# Shaping a nanobody against a helix-turn-helix protein

The starting design was a 121-residue nanobody that sat across the helices of its target, a helix-turn-helix domain-containing protein from Enterobacteriaceae. It used all three of its binding loops, CDR1 to CDR3, and part of its framework.

Target sequence: MDWIESDLSRRMTSAEVGQRAGYTRWHLQRLFKQVTGYTLVGYIRGRRMTVASELLRNSSLSIFDIHIQVGYDYGATFCYAFKQYFGMSASAFRNSNSDFSSKLIPPLR

Starting nanobody: QVQLVESGGGSVQAGGSLRLSCAASGVTSGILIMGWFRQAPGKQREFVAAIVVSLGGTYYADSVKGRFTITRDNAKNTMYLQMDSLKPEDTAVYYCNALRISRTFRLEDYWGQGTQVTVSS

Here is the predicted structure of the unmutated complex.
């Protein structure tokens, strides 16, 4: 599944994206990576996972509520992405004391 | 939720200069990148320049590199495009663009209404 380009493409056909070719995301994505060291998709995914991990440990919000707050349309997609990112389920993460601080991405300042 | 208002467009002779402004208002937290695009009649909208808001890194289309300078005033949430050594082929409607990440980490794309730049020989 395409990451952010897929999200934008889901709003527009390939022809509509072509009409915006003079504005194309390619230049912006290249600039973002050169300046920040993250791909745009990697930054967004990392921020979503970081905030989700904080909510799991620092709140009583359900996993259902958390996936909505971090911008996933479907709980299953969130659960899969969370497990891929941290190596354990969101439920297991909430109930563990494991330190994953090296995987966390702070907001850009 | 973000409104972008361009200003500073107008007519100038070739070799002249103009300075465009883009003021951002509304919910401006989370803007990652701001940029300028332009569209001449009958042509596709094309990239001109962009700036990463937090870090200030800049990027220019080859056609404007060395002639145009993008800057941003963080206190005023305003982006500028200084256009020097203008050529007739720079004639276009110039659009301000902002790429924002929402509080739920969704990507949002905002456009201004555009400002006309006309460069006569």
């Amino acid at each position: 599944m395409d990451w952010i380009e897929s999200d934008l493409s889901r709003r527009m056909t390939s022809a509509e994206v072509g009409q915006r070719a003079g504005y194309t995301r390619w230049h912006l994505q290249r600039l973002f990576k050169q300046v920040t060291g993250y791909t745009l998709v990697g930054y967004i995914r990392g921020r979503r996972m970081t905030v989700a991990s904080e909510l799991l440990r620092n709140s009583s919000l359900s996993i259902f509520d958390i996936h909505i707050q971090v911008g996933y349309d479907y709980g299953a997609t969130f659960c899969y992405a969370f497990k891929q990112y941290f190596g354990m389920s969101a439920s297991a993460f909430r109930n563990s004391n494991s330190d994953f601080s090296s995987k966390l991405i702070p907001p850009l300042r | 939720q973000v409104q972008l208002v361009e200003s500073g467009g107008g007519s100038v002779q070739a070799g002249g200069s103009l300075r465009l402004s883009c003021a951002a208002s509304g919910v401006t937290s989370g803007i990652l990148i701001m940029g300028w695009f332009r569209q001449a009649p009958g042509k596709q909208r094309e990239f001109v320049a962009a700036i990463v808001v937090s870090l200030g890194g800049t990027y220019y289309a080859d056609s404007v590199k060395g002639r145009f300078t993008i800057t941003r005033d963080n206190a005023k949430n305003t982006m500028y495009l200084q256009m020097d050594s203008l050529k007739p082929e720079d004639t276009a409607v110039y659009y301000c663009n902002a790429l924002r990440i929402s509080r739920t980490f969704r990507l949002e794309d905002y456009w201004g209404q555009g400002t006309q730049v006309t460069v006569s020989s």

Numbering runs sequentially along each chain, with no antibody scheme. CDR1 and CDR2 covered a hydrophobic patch formed by target Leu28, Leu31, Phe32 and Val35. CDR3 lay along the target helix bearing Ile44, Arg48 and Val51 and reached the loop holding Gly71 and Asp73.

All structures and binding outcomes here are computer predictions, not measurements. In each trial, a script changed the running best, which was replaced only if the modelled interface improved.

## CDR2 and the hydrophobic patch

Trial 1 made the change p.Tyr59Leu, and the modelled interface improved. In CDR2, Tyr59 had rested against target His27, Arg30 and Leu31 and hydrogen-bonded to Arg30. Leucine kept only the His27 and Leu31 contacts, which suggests that a compact nonpolar fit was worth more here than the hydrogen bond. Leu59 was carried forward.

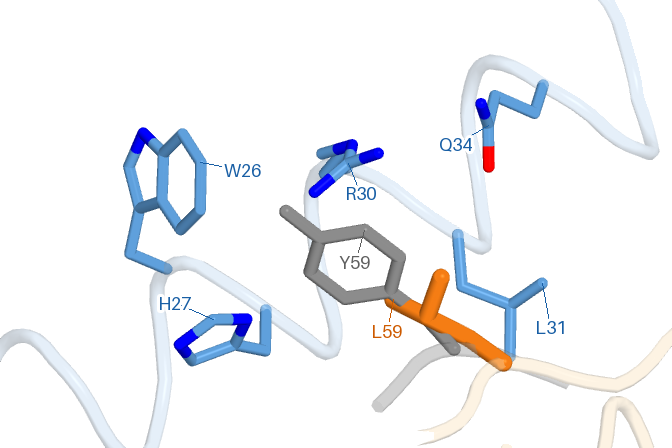
The change p.Tyr59Leu, with the old side chain in gray, the new one in orange, and target residues including His27, Arg30 and Leu31 in blue. Only one of the repeated predictions is pictured each time, with dashes for its possible hydrogen bonds; a bond that most other predictions lack is treated as absent in the text.

With p.Val52Trp/p.Thr58Trp/p.Leu107Tyr in trial 2, the modelled interface deteriorated sharply. In CDR2, Trp52 reached target Phe32, Thr36 and Leu108 but gave up valine's contact with Leu31, while Trp58 only grazed the surface. In CDR3, Tyr107 traded target Ile44 for Arg25. Binder Ser54 and Leu59 also lost contacts, so the added bulk may have displaced its neighbours.

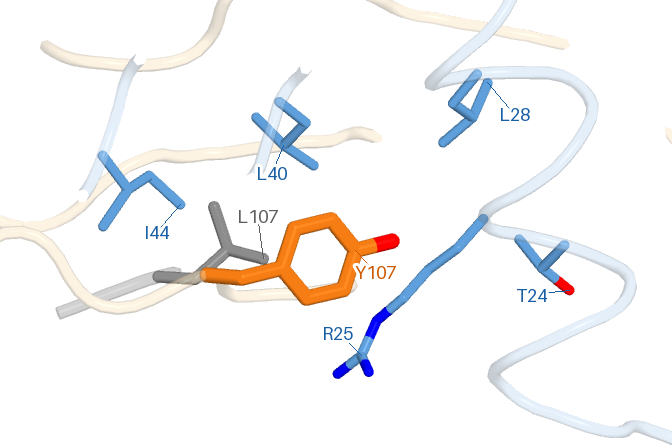
The change p.Leu107Tyr near target Arg25, Leu40 and Ile44.

Trial 3 combined p.Ile33Val/p.Leu59Tyr/p.Leu99Phe, and the modelled interface deteriorated by a wide margin. In CDR1, the shorter Val33 no longer reached target Phe32, and neither did binder Leu32. Tyr59 regained its hydrogen bond to target Arg30, and Phe99 in CDR3 spread over target Thr24, Arg25 and Leu28. Undoing the first trial probably contributed, and uncovering Phe32 may have too.

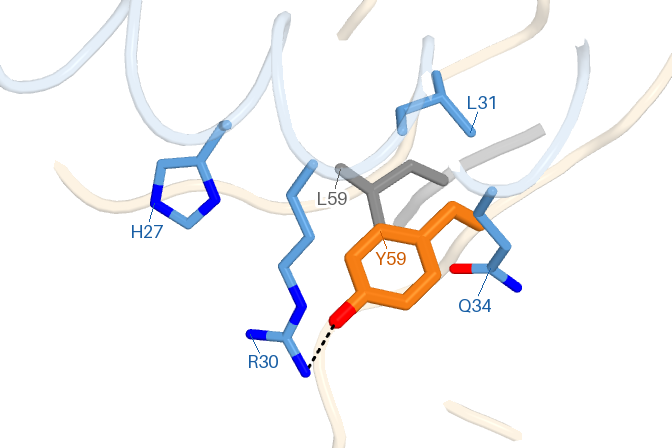
The change p.Leu59Tyr beside target His27, Arg30 and Leu31.

## CDR3 and the helix bearing target Ile44

Trial 4 introduced p.Ile33Tyr/p.Ile101Asn/p.Phe105Gln. The modelled interface deteriorated severely, and the nanobody could no longer be placed reliably. Previously, Ile33 had covered target Leu28 and Phe32, Ile101 had met target Ile44, and Phe105 had nestled among target Arg47, Arg48, Val51 and Val70. Making all three more polar plausibly removed important hydrophobic contact.

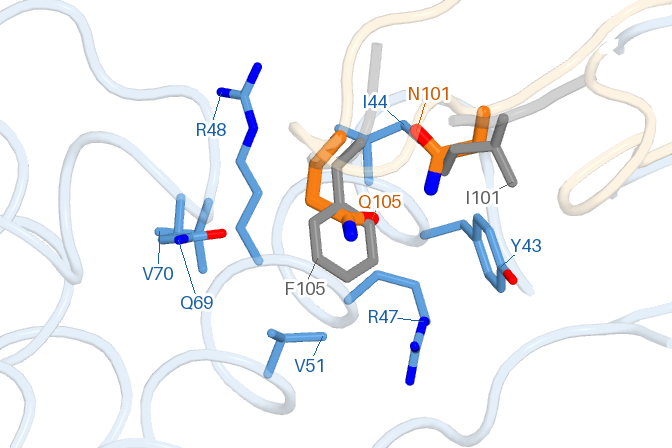
The changes p.Ile101Asn/p.Phe105Gln with target Ile44, Arg47, Arg48, Val51 and Val70.

In trial 5, p.Ile101Asn/p.Thr104Asn/p.Leu107Asp made the modelled interface deteriorate steeply, leaving no trustworthy binding geometry. Binder Thr104 had only brushed the target, but Ile101 and Leu107 had both leaned on target Ile44, with Leu107 also reaching Leu40. Burying an amide or a charge on such a surface is costly, which is a likely explanation.

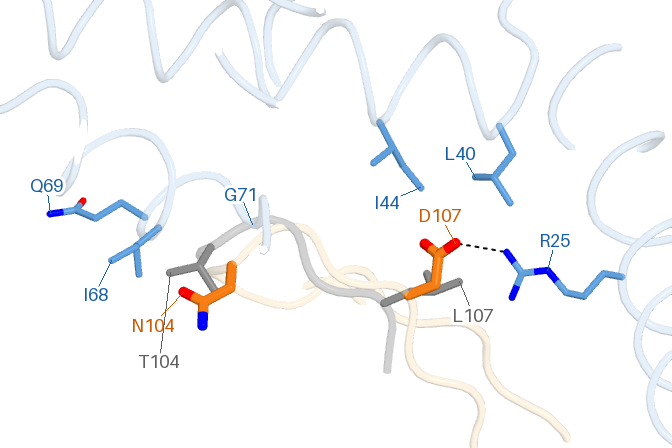
The changes p.Thr104Asn/p.Leu107Asp with target Leu40, Ile44, Gln69 and Gly71.

## The edges of CDR2 and the middle of CDR3

Trial 6 tested p.Gly57His, and the modelled interface deteriorated. This CDR2 glycine had made only glancing contact with target Leu31 and Val35. Histidine settled against Val35, but binder Ser54 lost target Leu108, and the salt bridge from binder Asp109 to target Arg25 disappeared. Making room for a side chain may have shifted the nanobody.

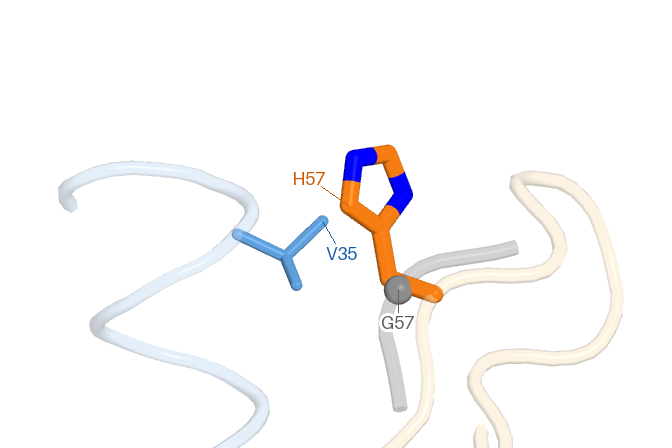
The change p.Gly57His next to target Val35.

After p.Ile33Leu/p.Arg106Asn/p.Leu107Val in trial 7, the modelled interface held about level, so the running best stayed. Leu33 added a contact with target Leu31, while Val107 kept target Ile44 but lost Leu40. Asn106 gave up both arginine's salt bridge to target Asp73 and its hydrogen bond to the Gly71 backbone. Those polar links were apparently either dispensable or offset by the other changes.

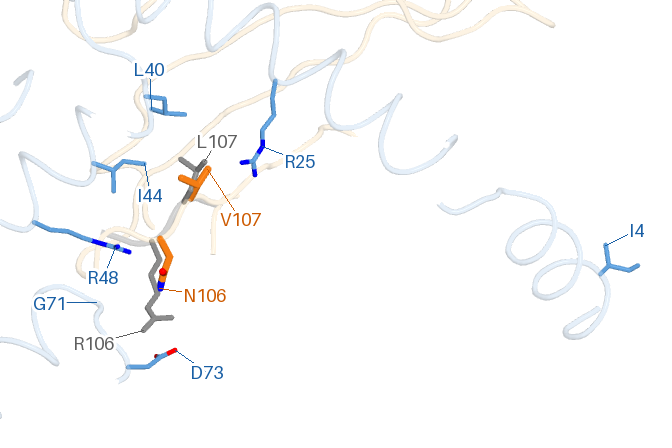
The changes p.Arg106Asn/p.Leu107Val near target Leu40, Ile44, Gly71 and Asp73.

Trial 8 brought p.Thr58Pro/p.Leu99Met/p.Phe105Leu, and the modelled interface improved. Leu105 let go of target Arg47 but retained Arg48, Val51 and Val70, along with the backbone hydrogen bond to Arg48, so this site did not seem to need an aromatic ring. Met99 kept target Arg25 and added Leu28. Pro58 stayed at the fringe, where it might have stiffened CDR2. No single change could be credited, and all three were carried forward.

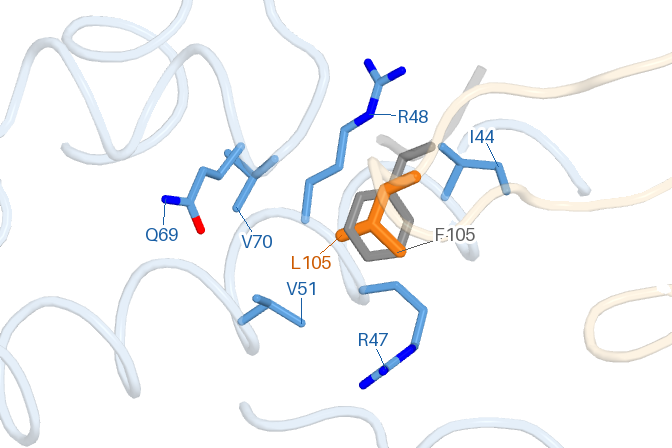
The change p.Phe105Leu among target Arg47, Arg48, Val51 and Val70.

## The target loop at Gly71 and Asp73

The changes in trial 9 were p.Ser54Asn/p.Pro58Tyr/p.Arg106Tyr, and the modelled interface deteriorated. Asn54 still met target Arg109, and Tyr58 remained peripheral. Tyr106 kept the links to target Gly71 and reached Arg11, but offered Asp73 a hydrogen bond in place of a salt bridge. Binder Ile33 also slid from target Phe32 to Leu31. The lost charge, the lost proline or that shift could each have mattered.

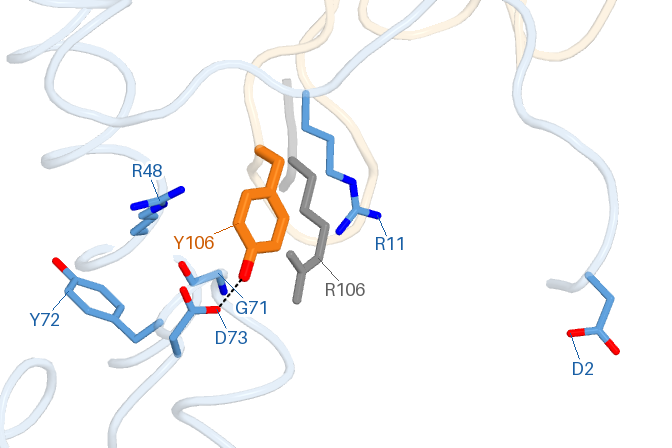
The change p.Arg106Tyr near target Arg11, Gly71 and Asp73.

Under p.Val52Asn/p.Met99Leu/p.Arg106Lys in trial 10, the modelled interface deteriorated greatly. Asn52 lost target Leu31, and Leu99 fell away from target Arg25 and Leu28. Lys106 preserved the salt bridge to target Asp73, though not the hydrogen bond to Gly71. A polar residue at binder position 52, facing the hydrophobic patch, is a reasonable suspect, but it was not tested alone.

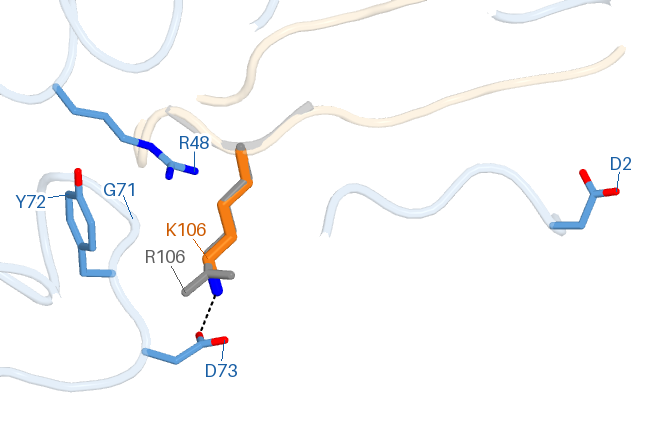
The change p.Arg106Lys beside target Gly71 and Asp73.

## CDR1 and the contacts flanking it

Trial 11 made the change p.Gly30Asn, which left the modelled interface essentially unchanged. Neither residue held a lasting target contact from this CDR1 position. Elsewhere, binder Phe47 gained a backbone hydrogen bond to target Tyr23, while binder Asp109 lost its salt bridge. The change was not kept.

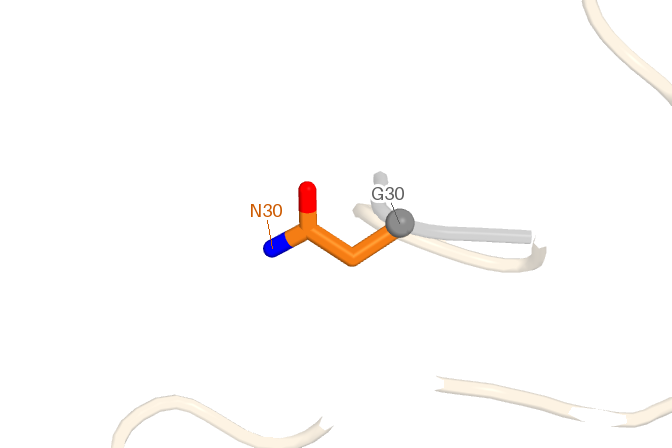
The change p.Gly30Asn, with no target residue close enough to be drawn.

With p.Ser54Pro/p.Met99Leu/p.Ile101Leu in trial 12, the modelled interface improved. Ile101 had by now been only skimming target Tyr43 and Ile44, whereas Leu101 lay against Ile44 and Arg47. Pro54 engaged target Leu108 as well as Arg109, and Leu99 kept target Leu28 but lost Arg25. Binder Val52 also gained target Phe32. Closer nonpolar contact may have outweighed the loss of the hydrogen bond from binder Arg106 to target Gly71. All three changes entered the running best.

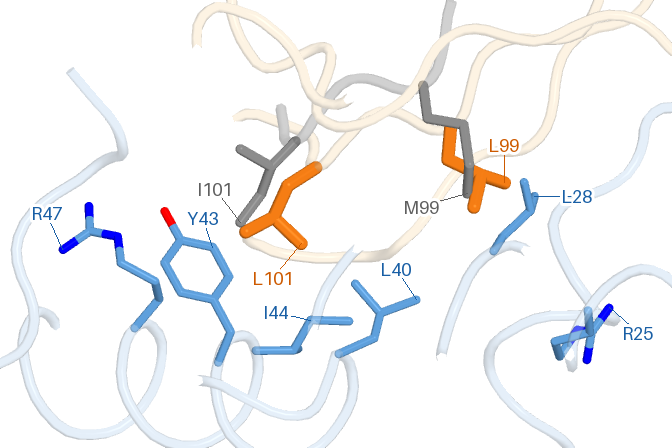
The changes p.Met99Leu/p.Ile101Leu near target Leu28, Ile44 and Arg47.

Trial 13 tested p.Ile33Leu on its own, and the modelled interface stayed much the same. Leucine held target Phe32 and exchanged Leu28 for Leu31. The patch seemed to accept either isomer here, and the running best kept Ile33.

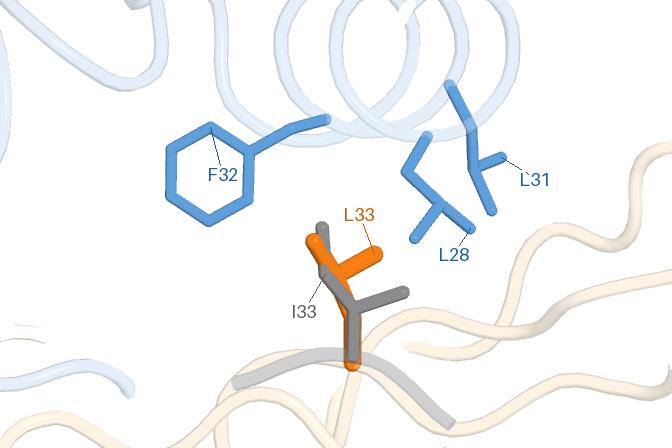
The change p.Ile33Leu facing target Leu28, Leu31 and Phe32.

## The nonpolar side chains of CDR2 and CDR3

In trial 14, p.Val52Ile caused the modelled interface to deteriorate. Isoleucine touched target Leu31, Phe32 and Val35 just as valine had, so its own contacts do not explain the result. Framework Phe37 did lose target Leu28, hinting that even one extra carbon could nudge the nanobody out of position.

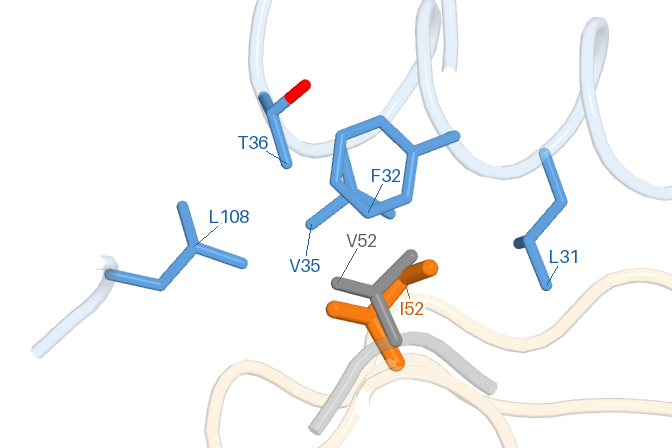
The change p.Val52Ile against target Leu31, Phe32 and Val35.

Trial 15 applied p.Leu59Ile/p.Leu101Phe/p.Leu107Lys. The modelled interface deteriorated drastically, and the nanobody's placement became uncertain. Leu59 had contacted target His27 and Leu31, while Leu101 and Leu107 had shared target Ile44. Lysine, like aspartate earlier, put a charge at a position that had faced nonpolar surface, although the altered shapes at 59 and 101 may also have been responsible.

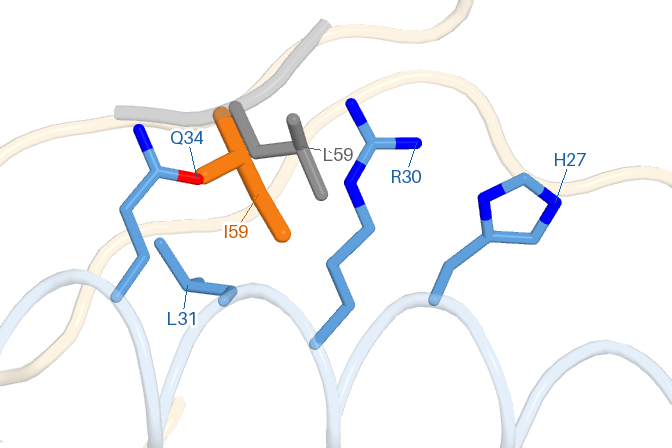
The change p.Leu59Ile, with the variant laid onto the earlier design's pose, near target His27, Arg30 and Leu31.

When trial 16 introduced p.Pro54Leu/p.Leu101Ile/p.Arg106Tyr, the modelled interface deteriorated heavily. Leu54 lost target Leu108, and Ile101 drew back from target Ile44 and Arg47, reversing contacts gained in trial 12. Tyr106 hydrogen-bonded to target Gly71 but lost the Asp73 salt bridge, and binder Thr104 lost its backbone bond to Gly71. The cost may have been spread over both loops.

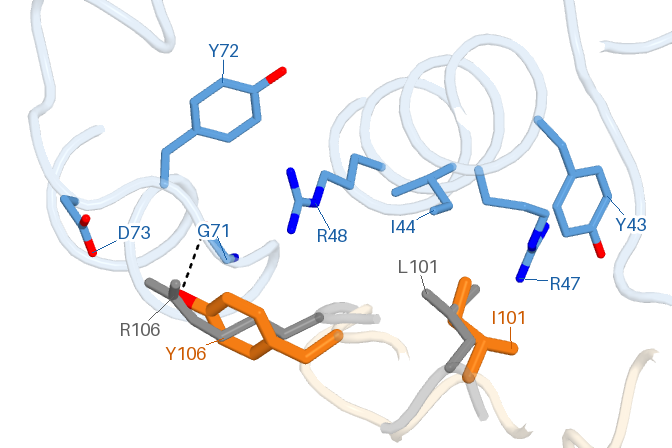
The changes p.Leu101Ile/p.Arg106Tyr with target Ile44, Arg47, Gly71 and Asp73.

Trial 17 combined p.Leu55Gly/p.Leu59Tyr/p.Leu99Val, and the modelled interface deteriorated sharply. Gly55 and Val99 scarcely reached target Val35 and Leu28, respectively, where the leucines had made contact, probably because they were too short. Tyr59 restored the hydrogen bond to target Arg30, again without rescuing the variant.

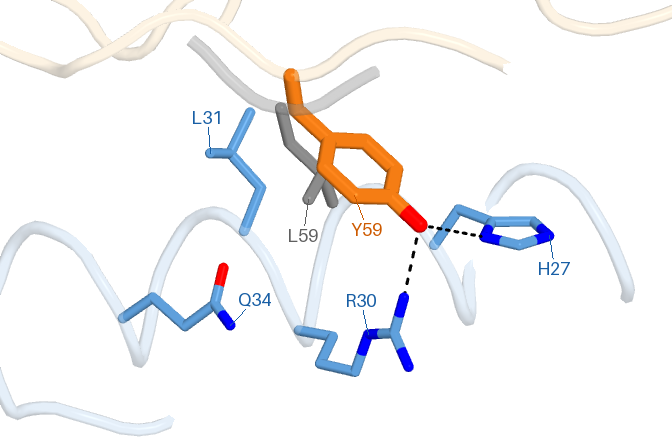
The change p.Leu59Tyr near target His27, Arg30, Leu31 and Gln34.

## The whole interface

The best design overall came from trial 12 and differed from the start by p.Ser54Pro/p.Thr58Pro/p.Tyr59Leu/p.Ile101Leu/p.Phe105Leu, position 99 having returned to leucine. Its interface was modelled with confidence, and its predicted binding was far better than that of the starting design.

Final nanobody: QVQLVESGGGSVQAGGSLRLSCAASGVTSGILIMGWFRQAPGKQREFVAAIVVPLGGPLYADSVKGRFTITRDNAKNTMYLQMDSLKPEDTAVYYCNALRLSRTLRLEDYWGQGTQVTVSS

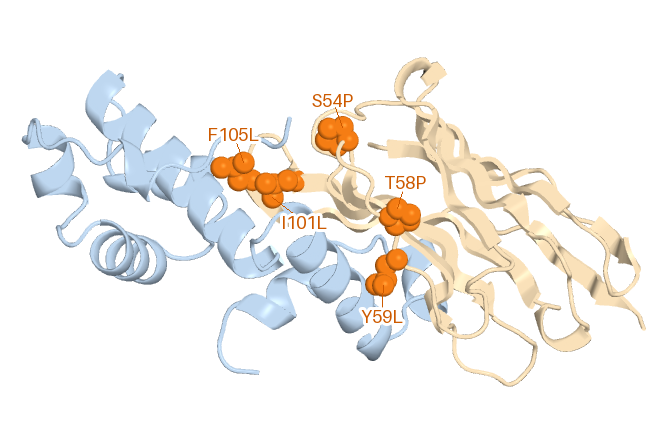
The whole final complex, with the target in pale blue, the binder in pale orange, and side chains that differ from the start as orange spheres.

Against this target, the predictions favor medium-sized aliphatic side chains on two surfaces. On the patch from target Leu28 to Val35, they favor valine at binder position 52, leucine over tyrosine at 59, and either isoleucine or leucine at 33, each supported by a single change. Binder Leu32, Leu55, framework Phe37 and Phe47, and leucine or methionine at 99 surrounded that core, while Pro54 met target Leu108 and Arg109.

On the surface formed by target Ile44, Val51 and Val70, the predictions favor leucines at binder positions 101 and 105 and an aliphatic residue at 107, though that evidence came from combined changes. Backbone hydrogen bonds from binder Thr104 and Leu105 accompanied these contacts. Arginine at 106 complemented target Asp73, but one variant held level without it.

The predictions argue against charged or amide side chains on either hydrophobic surface, extra bulk at binder positions 52 and 57, and, less certainly, shortening 55 and 99. They favor preserving a close nonpolar fit over trading it for an added hydrogen bond.